# Mutating a minibinder against a phage gp6-like connector protein

The target is a bacterial phage gp6-like head-tail connector protein, from a family that helps join a phage's head to its tail. The binding site is mostly helical, with nonpolar side chains interspersed with polar and charged ones.

Target sequence: MSTISVEDVKEALRVTHSRDDALLQRLTDGAENEAMRFMNRTQLPTLPQDYPPLRDSDGNLVSEAVPSSEDAVAPDVVTAVFLLVQALYEAATPDDIAKLRGCAETILMPYRVGLGV

Starting minibinder, 94 residues: SEAEELREVLREYFPGVAKRYDEIVEGPGDRELAERVKKLEKLLEMPGLKFKHEDLYYALLRILGVPPEEAERIAKELEEKLKEYREKRKKEEQ

A model of the two together, with the target as the first chain:
Amino acid sequence: MSTISVEDVKEALRVTHSRDDALLQRLTDGAENEAMRFMNRTQLPTLPQDYPPLRDSDGNLVSEAVPSSEDAVAPDVVTAVFLLVQALYEAATPDDIAKLRGCAETILMPYRVGLGV
Amino acid sequence: SEAEELREVLREYFPGVAKRYDEIVEGPGDRELAERVKKLEKLLEMPGLKFKHEDLYYALLRILGVPPEEAERIAKELEEKLKEYREKRKKEEQ
């Protein structure tokens, strides 16, 4: 199930027509799964949108919660997914694919979990 | 190159970030981290890249250890400052 909308993918890749919407949906789903597999996660990492009121170590209120929105995925993770979709959608050369995938992995590396026992 | 322009703008306007960037790329430290930064630099040079460079600046800043809110702010300013830098170079070439 995709977390990132096809409209956002189309904007990122500068696709102005609707002829490839079904294809882009499938590629986005695949890219999200590839990213999650790389990170050893079952969902894309998020920044808190409904961040609970910030509290210090004693539980005192420091700041109020930020109102929630639908989009919680970390912006650099979103960019990594877009790079993977470009690699699949516009596979111009093996070298370009390797650059796009390599950069996506570089972005995702800090989000990897389960590296130890 | 775009990576050199980026580093010059960082040195001028965000010297703390630039120092961290230079230490990673040029220092004897973590070779794996240096290679990760260089992969982003190579992507910035890719002719068929579709994305706004601001998105890649954000990702780079996060790799350099800049917190999310600060990385977002700096990435937006970098886009503006690089436009100014390039206009200045264009003027000098005339």
């Amino acid at each position: 199930m995709s977390t990132i909308s096809v409209e956002d993918v189309k904007e990122a890749l500068r696709v102005t027509h609707s002829r490839d919407d079904a294809l882009l949906q499938r590629l986005t789903d695949g890219a999200e799964n590839e990213a999650m597999r790389f990170m050893n996660r079952t969902q894309l990492p998020t920044l808190p949108q409904d961040y609970p009121p910030l509290r210090d170590s004693d539980g005192n209120l420091v700041s109020e919660a930020v109102p929630s929105s639908e989009d919680a995925v970390a912006p650099d993770v979103v960019t990594a997914v877009f790079l993977l979709v470009q690699a699949l959608y516009e596979a111009a050369t093996p070298d370009d694919i390797a650059k796009l995938r390599g950069c996506a992995e570089t972005i995702l590396m800090p989000y990897r979990v389960g590296l130890g026992v | 190159s775009e990576a050199e322009e980026l580093r010059e703008v960082l040195r001028e306007y965000f010297p703390g970030v630039a120092k961290r960037y230079d230490e990673i790329v040029e220092g004897p430290g973590d070779r794996e981290l240096a290679e990760r930064v260089k992969k982003l630099e190579k992507l910035l040079e890719m002719p068929g890249l579709k994305f706004k460079h601001e998105d890649l600046y954000y990702a780079l800043l996060r790799i350099l250890g800049v917190p999310p809110e600060e990385a977002e702010r700096i990435a937006k300013e970098l886009e503006e400052k690089l436009k100014e830098y390039r206009e200045k170079r264009k003027k000098e070439e005339q």

All structures and binding effects described here are computed predictions, not laboratory measurements. Each variant mutates the binder and is compared with the current lead, initially the starting design.

## Variant 1: Arg36Leu and Asp55Ile

Arg36, in binder helix 3, lies against target Thr106, Met109 and Pro110 and hydrogen-bonds to the Thr106 backbone. Asp55, in helix 4, grazes target Thr79. The variant is expected to be a much weaker binder. No reliable complex emerges, and losing arginine's reach and hydrogen bond is one possible cause.

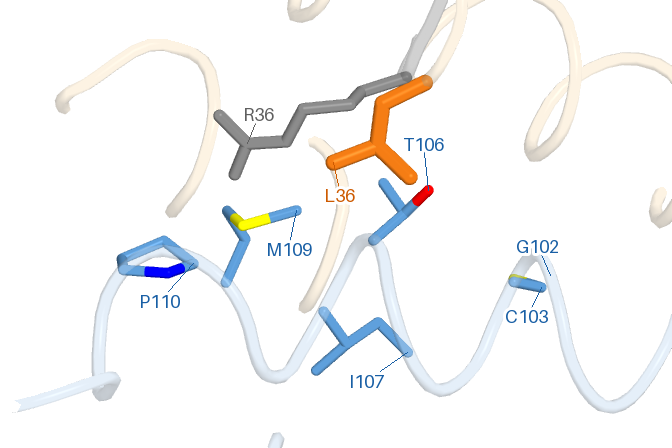
Arg36Leu overlaid on the earlier pose near target Thr106, Met109 and Pro110, with the old side chain gray, the new one orange and target residues blue. Here and below, any dashes link polar atoms that lie close in one sampled model; the discussion ignores those that don't recur across predictions.

## Variant 2: Arg36Leu and Pro68Glu

Arg36Leu now accompanies a mutation of Pro68, which touches target Leu47 from helix 5. The pair is predicted to impair binding severely, and the binder's placement is again uncertain. Suspicion falls on the shared Leu36, although it is never tested alone.

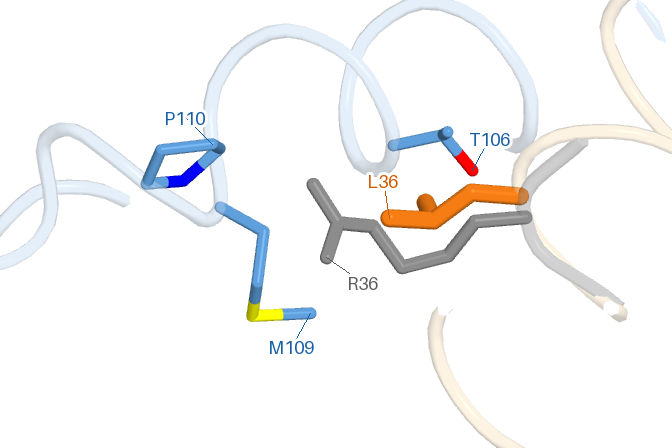
Arg36Leu overlaid on the earlier pose beside target Thr106, Met109 and Pro110.

## Variant 3: Leu49Ala and Tyr58Leu

Leu49, in the binder loop between helices 3 and 4, brushes target Leu83, Gln86 and Leu100. Tyr58, in helix 4, rests on target Pro75 and Asp76. A far weaker binder is expected. The model finds no convincing arrangement; the smaller side chains may remove both loop support and aromatic packing.

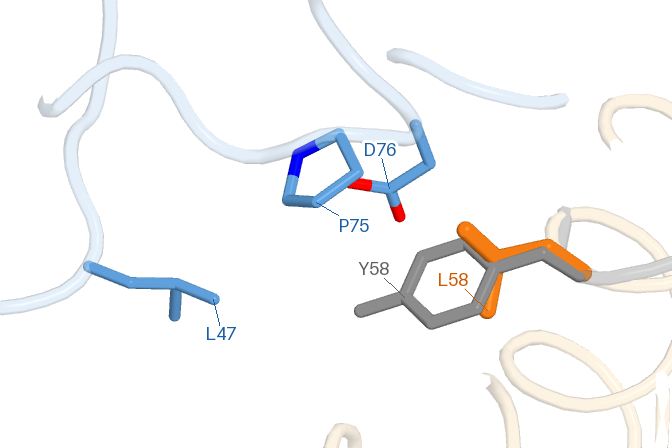
Tyr58Leu superimposed on the earlier pose near target Pro75 and Asp76.

## Variant 4: Leu43Phe and Phe51Ile

Leu43, in helix 3, contacts target Leu83, Lys99, Leu100 and Cys103. Phe51, in the loop, meets target Ala12, Leu13, Phe82, Leu83 and Gln86. Together the mutations are predicted to improve binding greatly, and this variant becomes the current lead.

Phe43 keeps the same partners, while Ile51 touches only target Phe82 and Leu83. Binder Lys50 gains a backbone hydrogen bond to target Gln86 and packing against Glu90. Binder Leu40 shifts from target Cys103 to Thr106, and binder Arg36 leaves target Pro110. The compact isoleucine may let the loop settle better, but neither mutation can take sole credit.

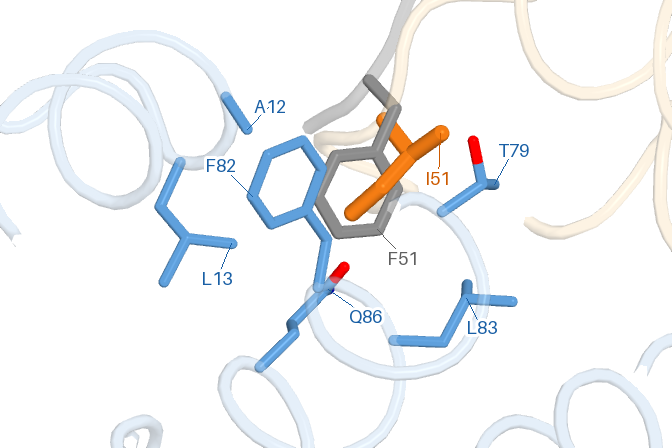
Phe51Ile among target Ala12, Leu13, Phe82, Leu83 and Gln86.

## Variant 5: Phe43Tyr and Ala59Asn

Phe43 occupies the patch around target Leu100 and Cys103, and Ala59, in helix 4, touches target Ile107. This variant is expected to bind much more weakly, with no dependable bound structure. Both mutations bring polar groups to nonpolar surfaces, where shedding water is probably costly.

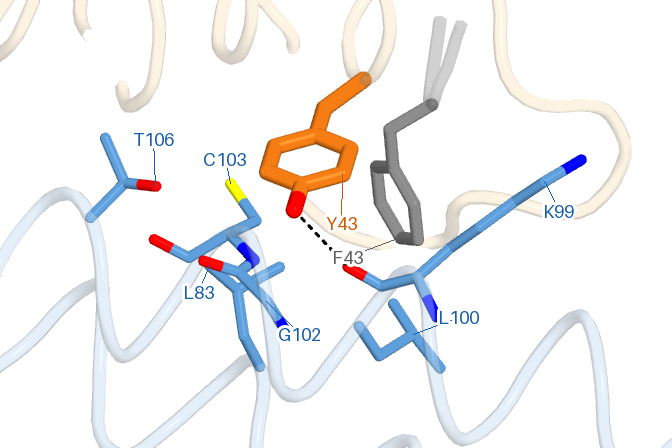
Phe43Tyr beside target Leu83, Lys99, Leu100 and Cys103.

## Variant 6: Leu56Asn and Tyr58Trp

In helix 4, Leu56 skims target Thr79, Cys103 and Ile107, while Tyr58 meets target Pro75 and Asp76. Binding is predicted to be greatly impaired. The new contacts cannot be established, but asparagine may be too polar here, or tryptophan too bulky.

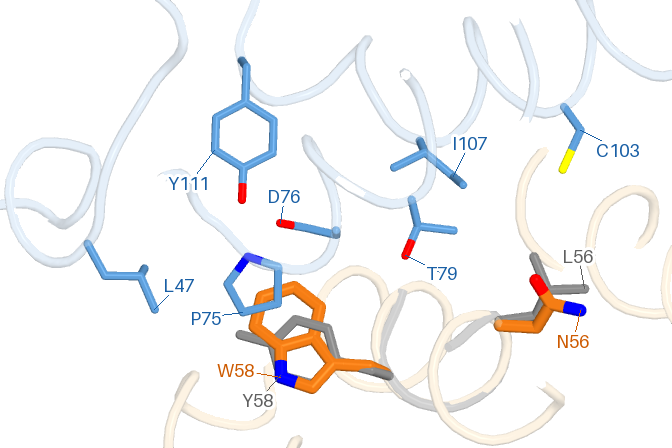
Leu56Asn and Tyr58Trp overlaid on the earlier pose near target Pro75, Asp76, Cys103 and Ile107.

## Variant 7: Arg36Phe and Phe43Ala

In the current lead, Arg36 contacts target Thr106 and Met109, and Phe43 covers target Leu83, Lys99, Leu100 and Cys103. The variant is expected to be a stronger binder, so both mutations are carried forward.

Phe36 lies across target Glu105, Thr106 and Met109, with a backbone hydrogen bond to Thr106. Ala43 retains only target Cys103, which binder Leu40 and Leu56 now also touch, and binder Lys39 reaches target Gly102. A flat ring at one position and less bulk at the other may seat helix 3 more closely.

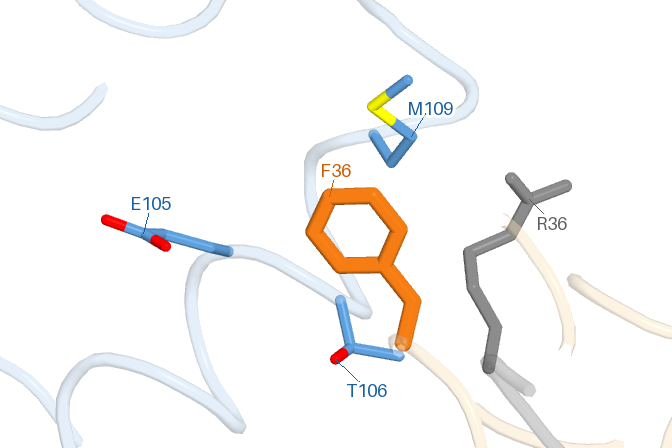
Arg36Phe beside target Glu105, Thr106 and Met109.

## Variant 8: Asp55Leu and Tyr58Leu

Asp55 sits against target Thr79, and Tyr58 against target Pro75 and Asp76. The two leucines are predicted to impair binding sharply. Leu55 only grazes target Thr79 and Phe82, Leu58 has no lasting contact, and binder Pro68 loses target Leu47. Leucine probably cannot replace the tyrosine ring's reach, consistent with variant 3.

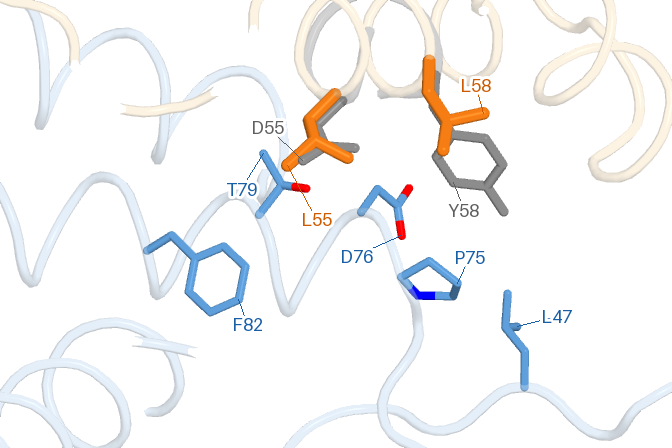
Asp55Leu and Tyr58Leu with target Pro75, Asp76, Thr79 and Phe82.

## Variant 9: Met46Ile and Ala59Ile

Met46, in the loop, spans target Asp96, Lys99 and Leu100, while Ala59 faces target Ile107. The result is expected to be a much weaker binder. Ile46 loses target Asp96, and Ile59 adds target Asp76 and Thr79. Binder Phe36 loses its hydrogen bond, and binder Leu56 and Tyr58 lose target Cys103 and Pro75, respectively. Extra bulk at 59 may wedge the surfaces apart.

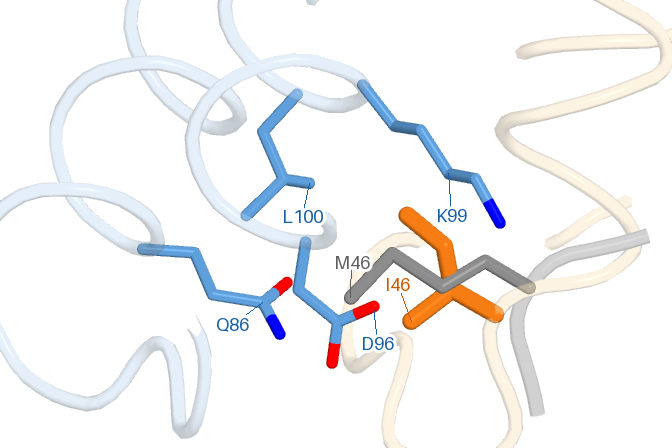
Met46Ile near target Asp96, Lys99 and Leu100.

## Variant 10: Met46Ala and Leu56Val

Met46 contacts target Asp96, Lys99 and Leu100, and Leu56 touches target Cys103. Shortening both is predicted to impair binding greatly. Ala46 scarcely reaches target Lys99, and Val56 scarcely reaches target Cys103, suggesting that side-chain length matters.

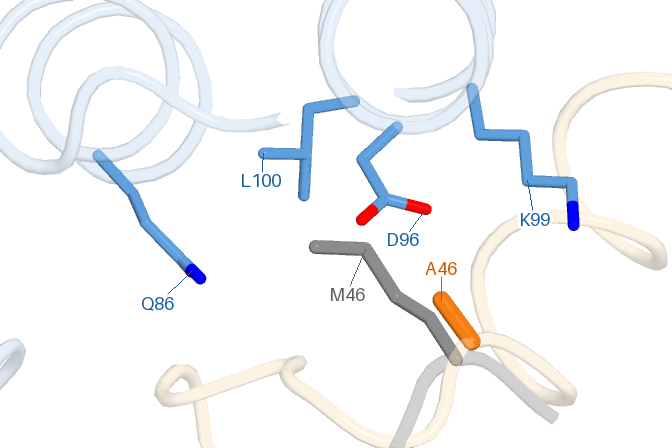
Met46Ala near target Asp96, Lys99 and Leu100.

## Variant 11: Phe36Tyr and Leu56Asp

Phe36 covers target Glu105, Thr106 and Met109, while Leu56 meets target Cys103. A far weaker binder is expected, and its position on the target is unresolved. Burying aspartate's charge is a plausible cause, though the tyrosine hydroxyl may contribute.

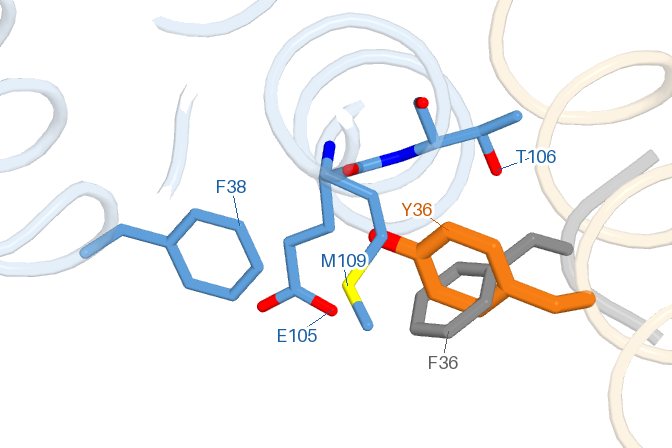
Phe36Tyr overlaid on the earlier pose near target Glu105, Thr106 and Met109.

## Variant 12: Leu49Ala and Asp55Glu

Leu49 lightly touches target Leu83, Gln86 and Leu100, and Asp55 contacts target Thr79. These mutations are predicted to impair binding severely, leaving no trustworthy complex. Both variants containing Ala49 fare poorly, so leucine may help shape the loop.

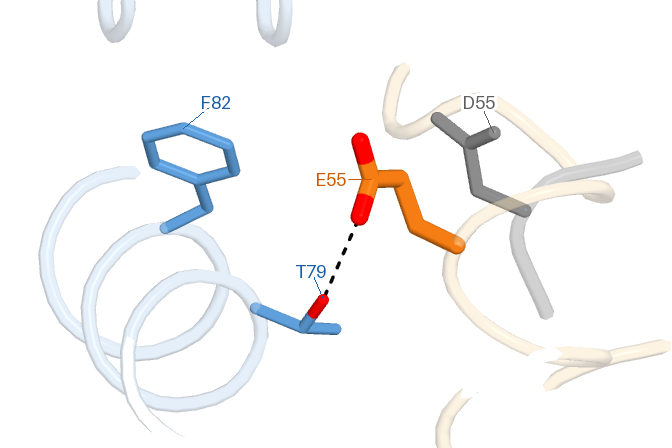
Asp55Glu beside target Thr79 and Phe82.

## Variant 13: Leu40Ala and Lys50Met

Leu40, in helix 3, touches target Cys103 and Thr106. Lys50, in the loop, lies along target Leu13 and Gln86 and forms a salt bridge with Glu90. The variant is expected to be a weaker binder. Ala40 loses target Cys103, while Met50 keeps the backbone hydrogen bonds to target Arg14 and Gln86 but, being uncharged, loses the bridge. A new salt bridge from binder Lys39 to target Glu105 apparently does not compensate.

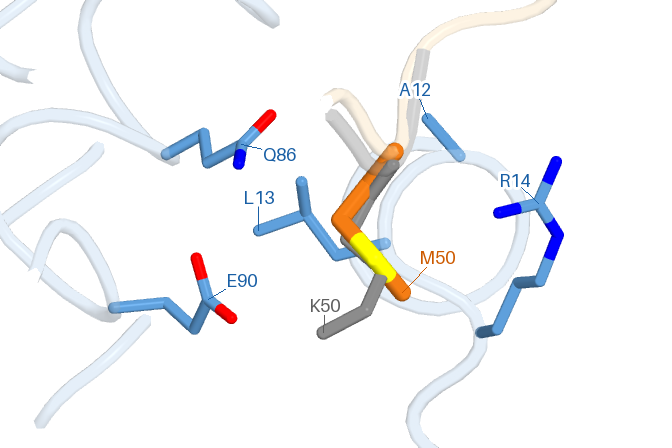
Lys50Met among target Leu13, Arg14, Gln86 and Glu90.

## Variant 14: Ile51Val and Arg62Phe

Binder Ile51 contacts target Phe82, Leu83 and Gln86, and Arg62, in helix 4, touches target Tyr51. Greatly impaired binding is predicted. Val51 keeps target Phe82 and Leu83 and makes a backbone hydrogen bond to Gln86, while Phe62 trades target Tyr51 for Leu47 and Asp76. These contacts do not explain so large a drop.

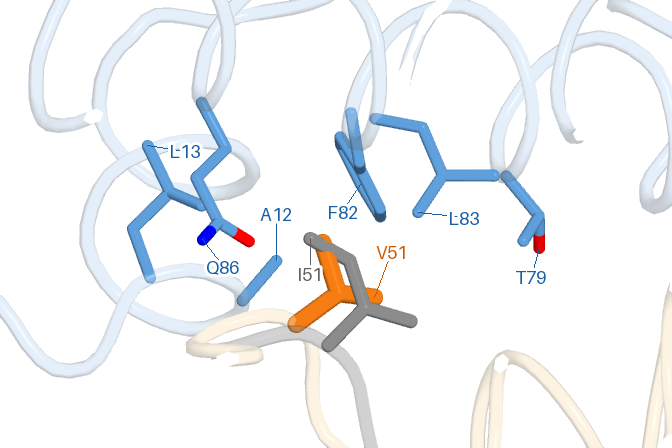
Ile51Val near target Phe82, Leu83 and Gln86.

## Variant 15: Leu40Arg and Ala59Glu

Leu40 rests on target Cys103 and Thr106, and Ala59 on target Ile107. This pair is expected to make a much weaker binder. No credible docking results, probably because large charged groups suit this close, mostly nonpolar patch poorly.

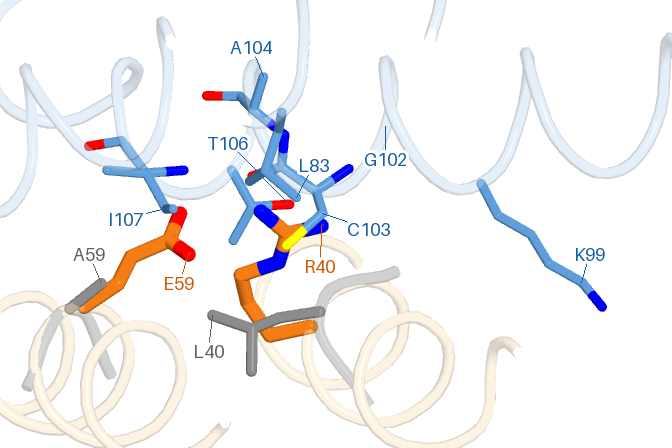
Leu40Arg and Ala59Glu superimposed on the earlier pose near target Cys103, Thr106 and Ile107.

## Variant 16: Asp55Ser and Pro68Val

Asp55 touches target Thr79, while Pro68 meets target Leu47 and Tyr51. Predicted binding is essentially unchanged, and the current lead is retained. Ser55 keeps target Thr79 and Val68 keeps target Leu47, suggesting that neither the aspartate's charge nor the proline's ring is essential.

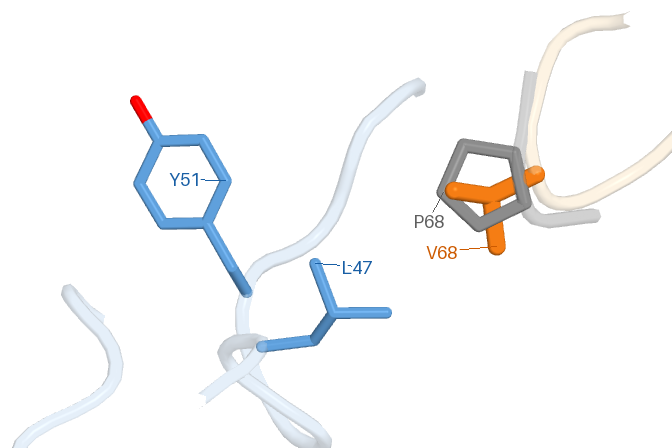
Pro68Val beside target Leu47 and Tyr51.

## Variant 17: Gly48Pro and Pro67Asp

Gly48 makes a backbone hydrogen bond from the loop to target Gln86. Pro67, just before helix 5, brushes target Tyr51. The mutations are predicted to impair binding greatly. Yet Pro48 keeps the bond and Asp67 settles against target Tyr51, so the contacts offer no explanation; loop strain is one possibility.

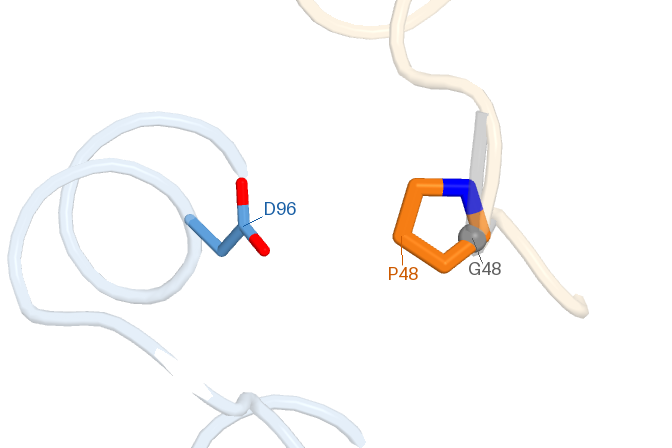
Gly48Pro with target Asp96.

## Variant 18: Val37Glu and Met46Phe

Val37, in helix 3, skims target Thr106, and Met46 spans target Asp96, Lys99 and Leu100. A weaker binder is expected. Phe46 keeps those partners, but Glu37 makes no persistent contact and binder Leu40 loses target Cys103, perhaps because helix 3 shifts.

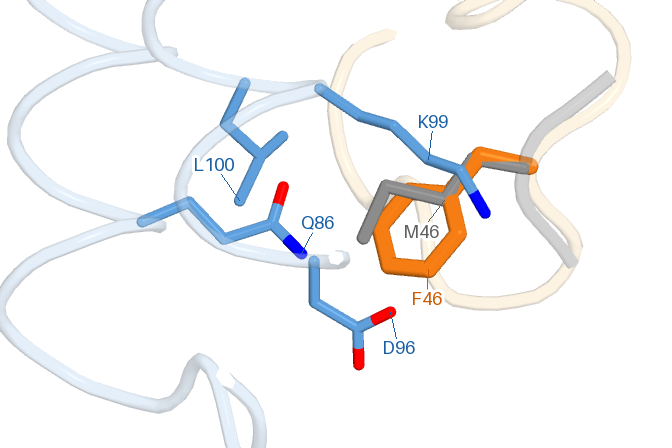
Met46Phe near target Asp96, Lys99 and Leu100.

## Variant 19: Ile51Phe and Asp55Pro

Ile51 lies against target Phe82, Leu83 and Gln86, and Asp55 against target Thr79. The combination is predicted to impair binding severely, with no reliable bound arrangement. Proline may distort helix 4, and restoring phenylalanine may undo part of the gain in variant 4.

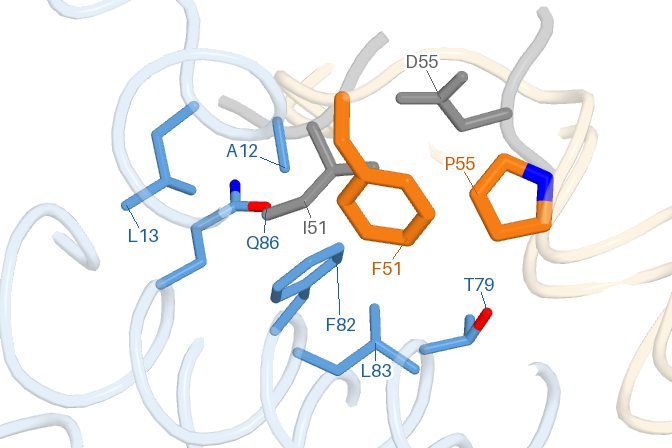
Ile51Phe and Asp55Pro with target Thr79, Phe82, Leu83 and Gln86.

## The resulting design

Variant 7 is the best overall and is expected to be a much stronger binder than the starting design. It carries Arg36Phe, Leu43Ala (by way of phenylalanine) and Phe51Ile, and its interface is modelled with confidence.

Final sequence: SEAEELREVLREYFPGVAKRYDEIVEGPGDRELAEFVKKLEKALEMPGLKIKHEDLYYALLRILGVPPEEAERIAKELEEKLKEYREKRKKEEQ

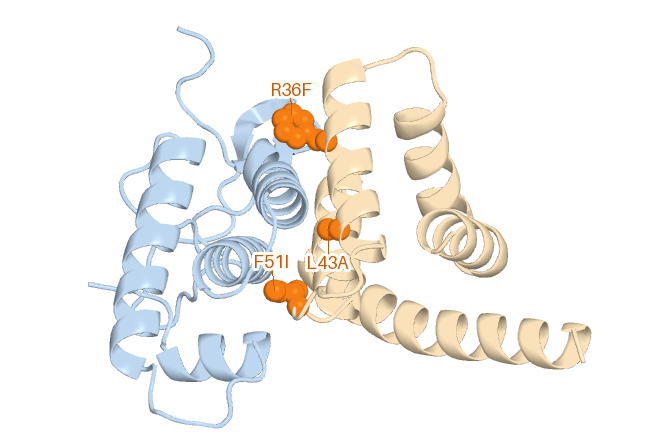
The final complex, with the target pale blue, the binder pale orange and side chains that differ from the start as orange spheres.

## What this target wants from a binder

Because mutations come in pairs, preferences at single positions are inferences. The predictions favor close nonpolar packing along the target helix bearing Cys103, Thr106, Ile107 and Met109. On the binder, that means phenylalanine at 36 paired with alanine at 43, leucines at 40 and 56, and a small residue at 59.

In the binder loop, they favor a long, flexible Met46 against target Leu100, a positive Lys50 opposite target Glu90, and Ile51 against target Phe82 and Leu83, with binder Gly48 and Leu49 preserved. Binder Tyr58 supplies a ring against target Pro75 and Asp76, while binder positions 55 and 68 tolerate serine and valine.

The predictions disfavor polar or charged groups at binder positions 40, 56 and 59, added bulk at 59, leucine at 36 or 58, shorter side chains at 46, 49 and 56, and proline at 48 or 55.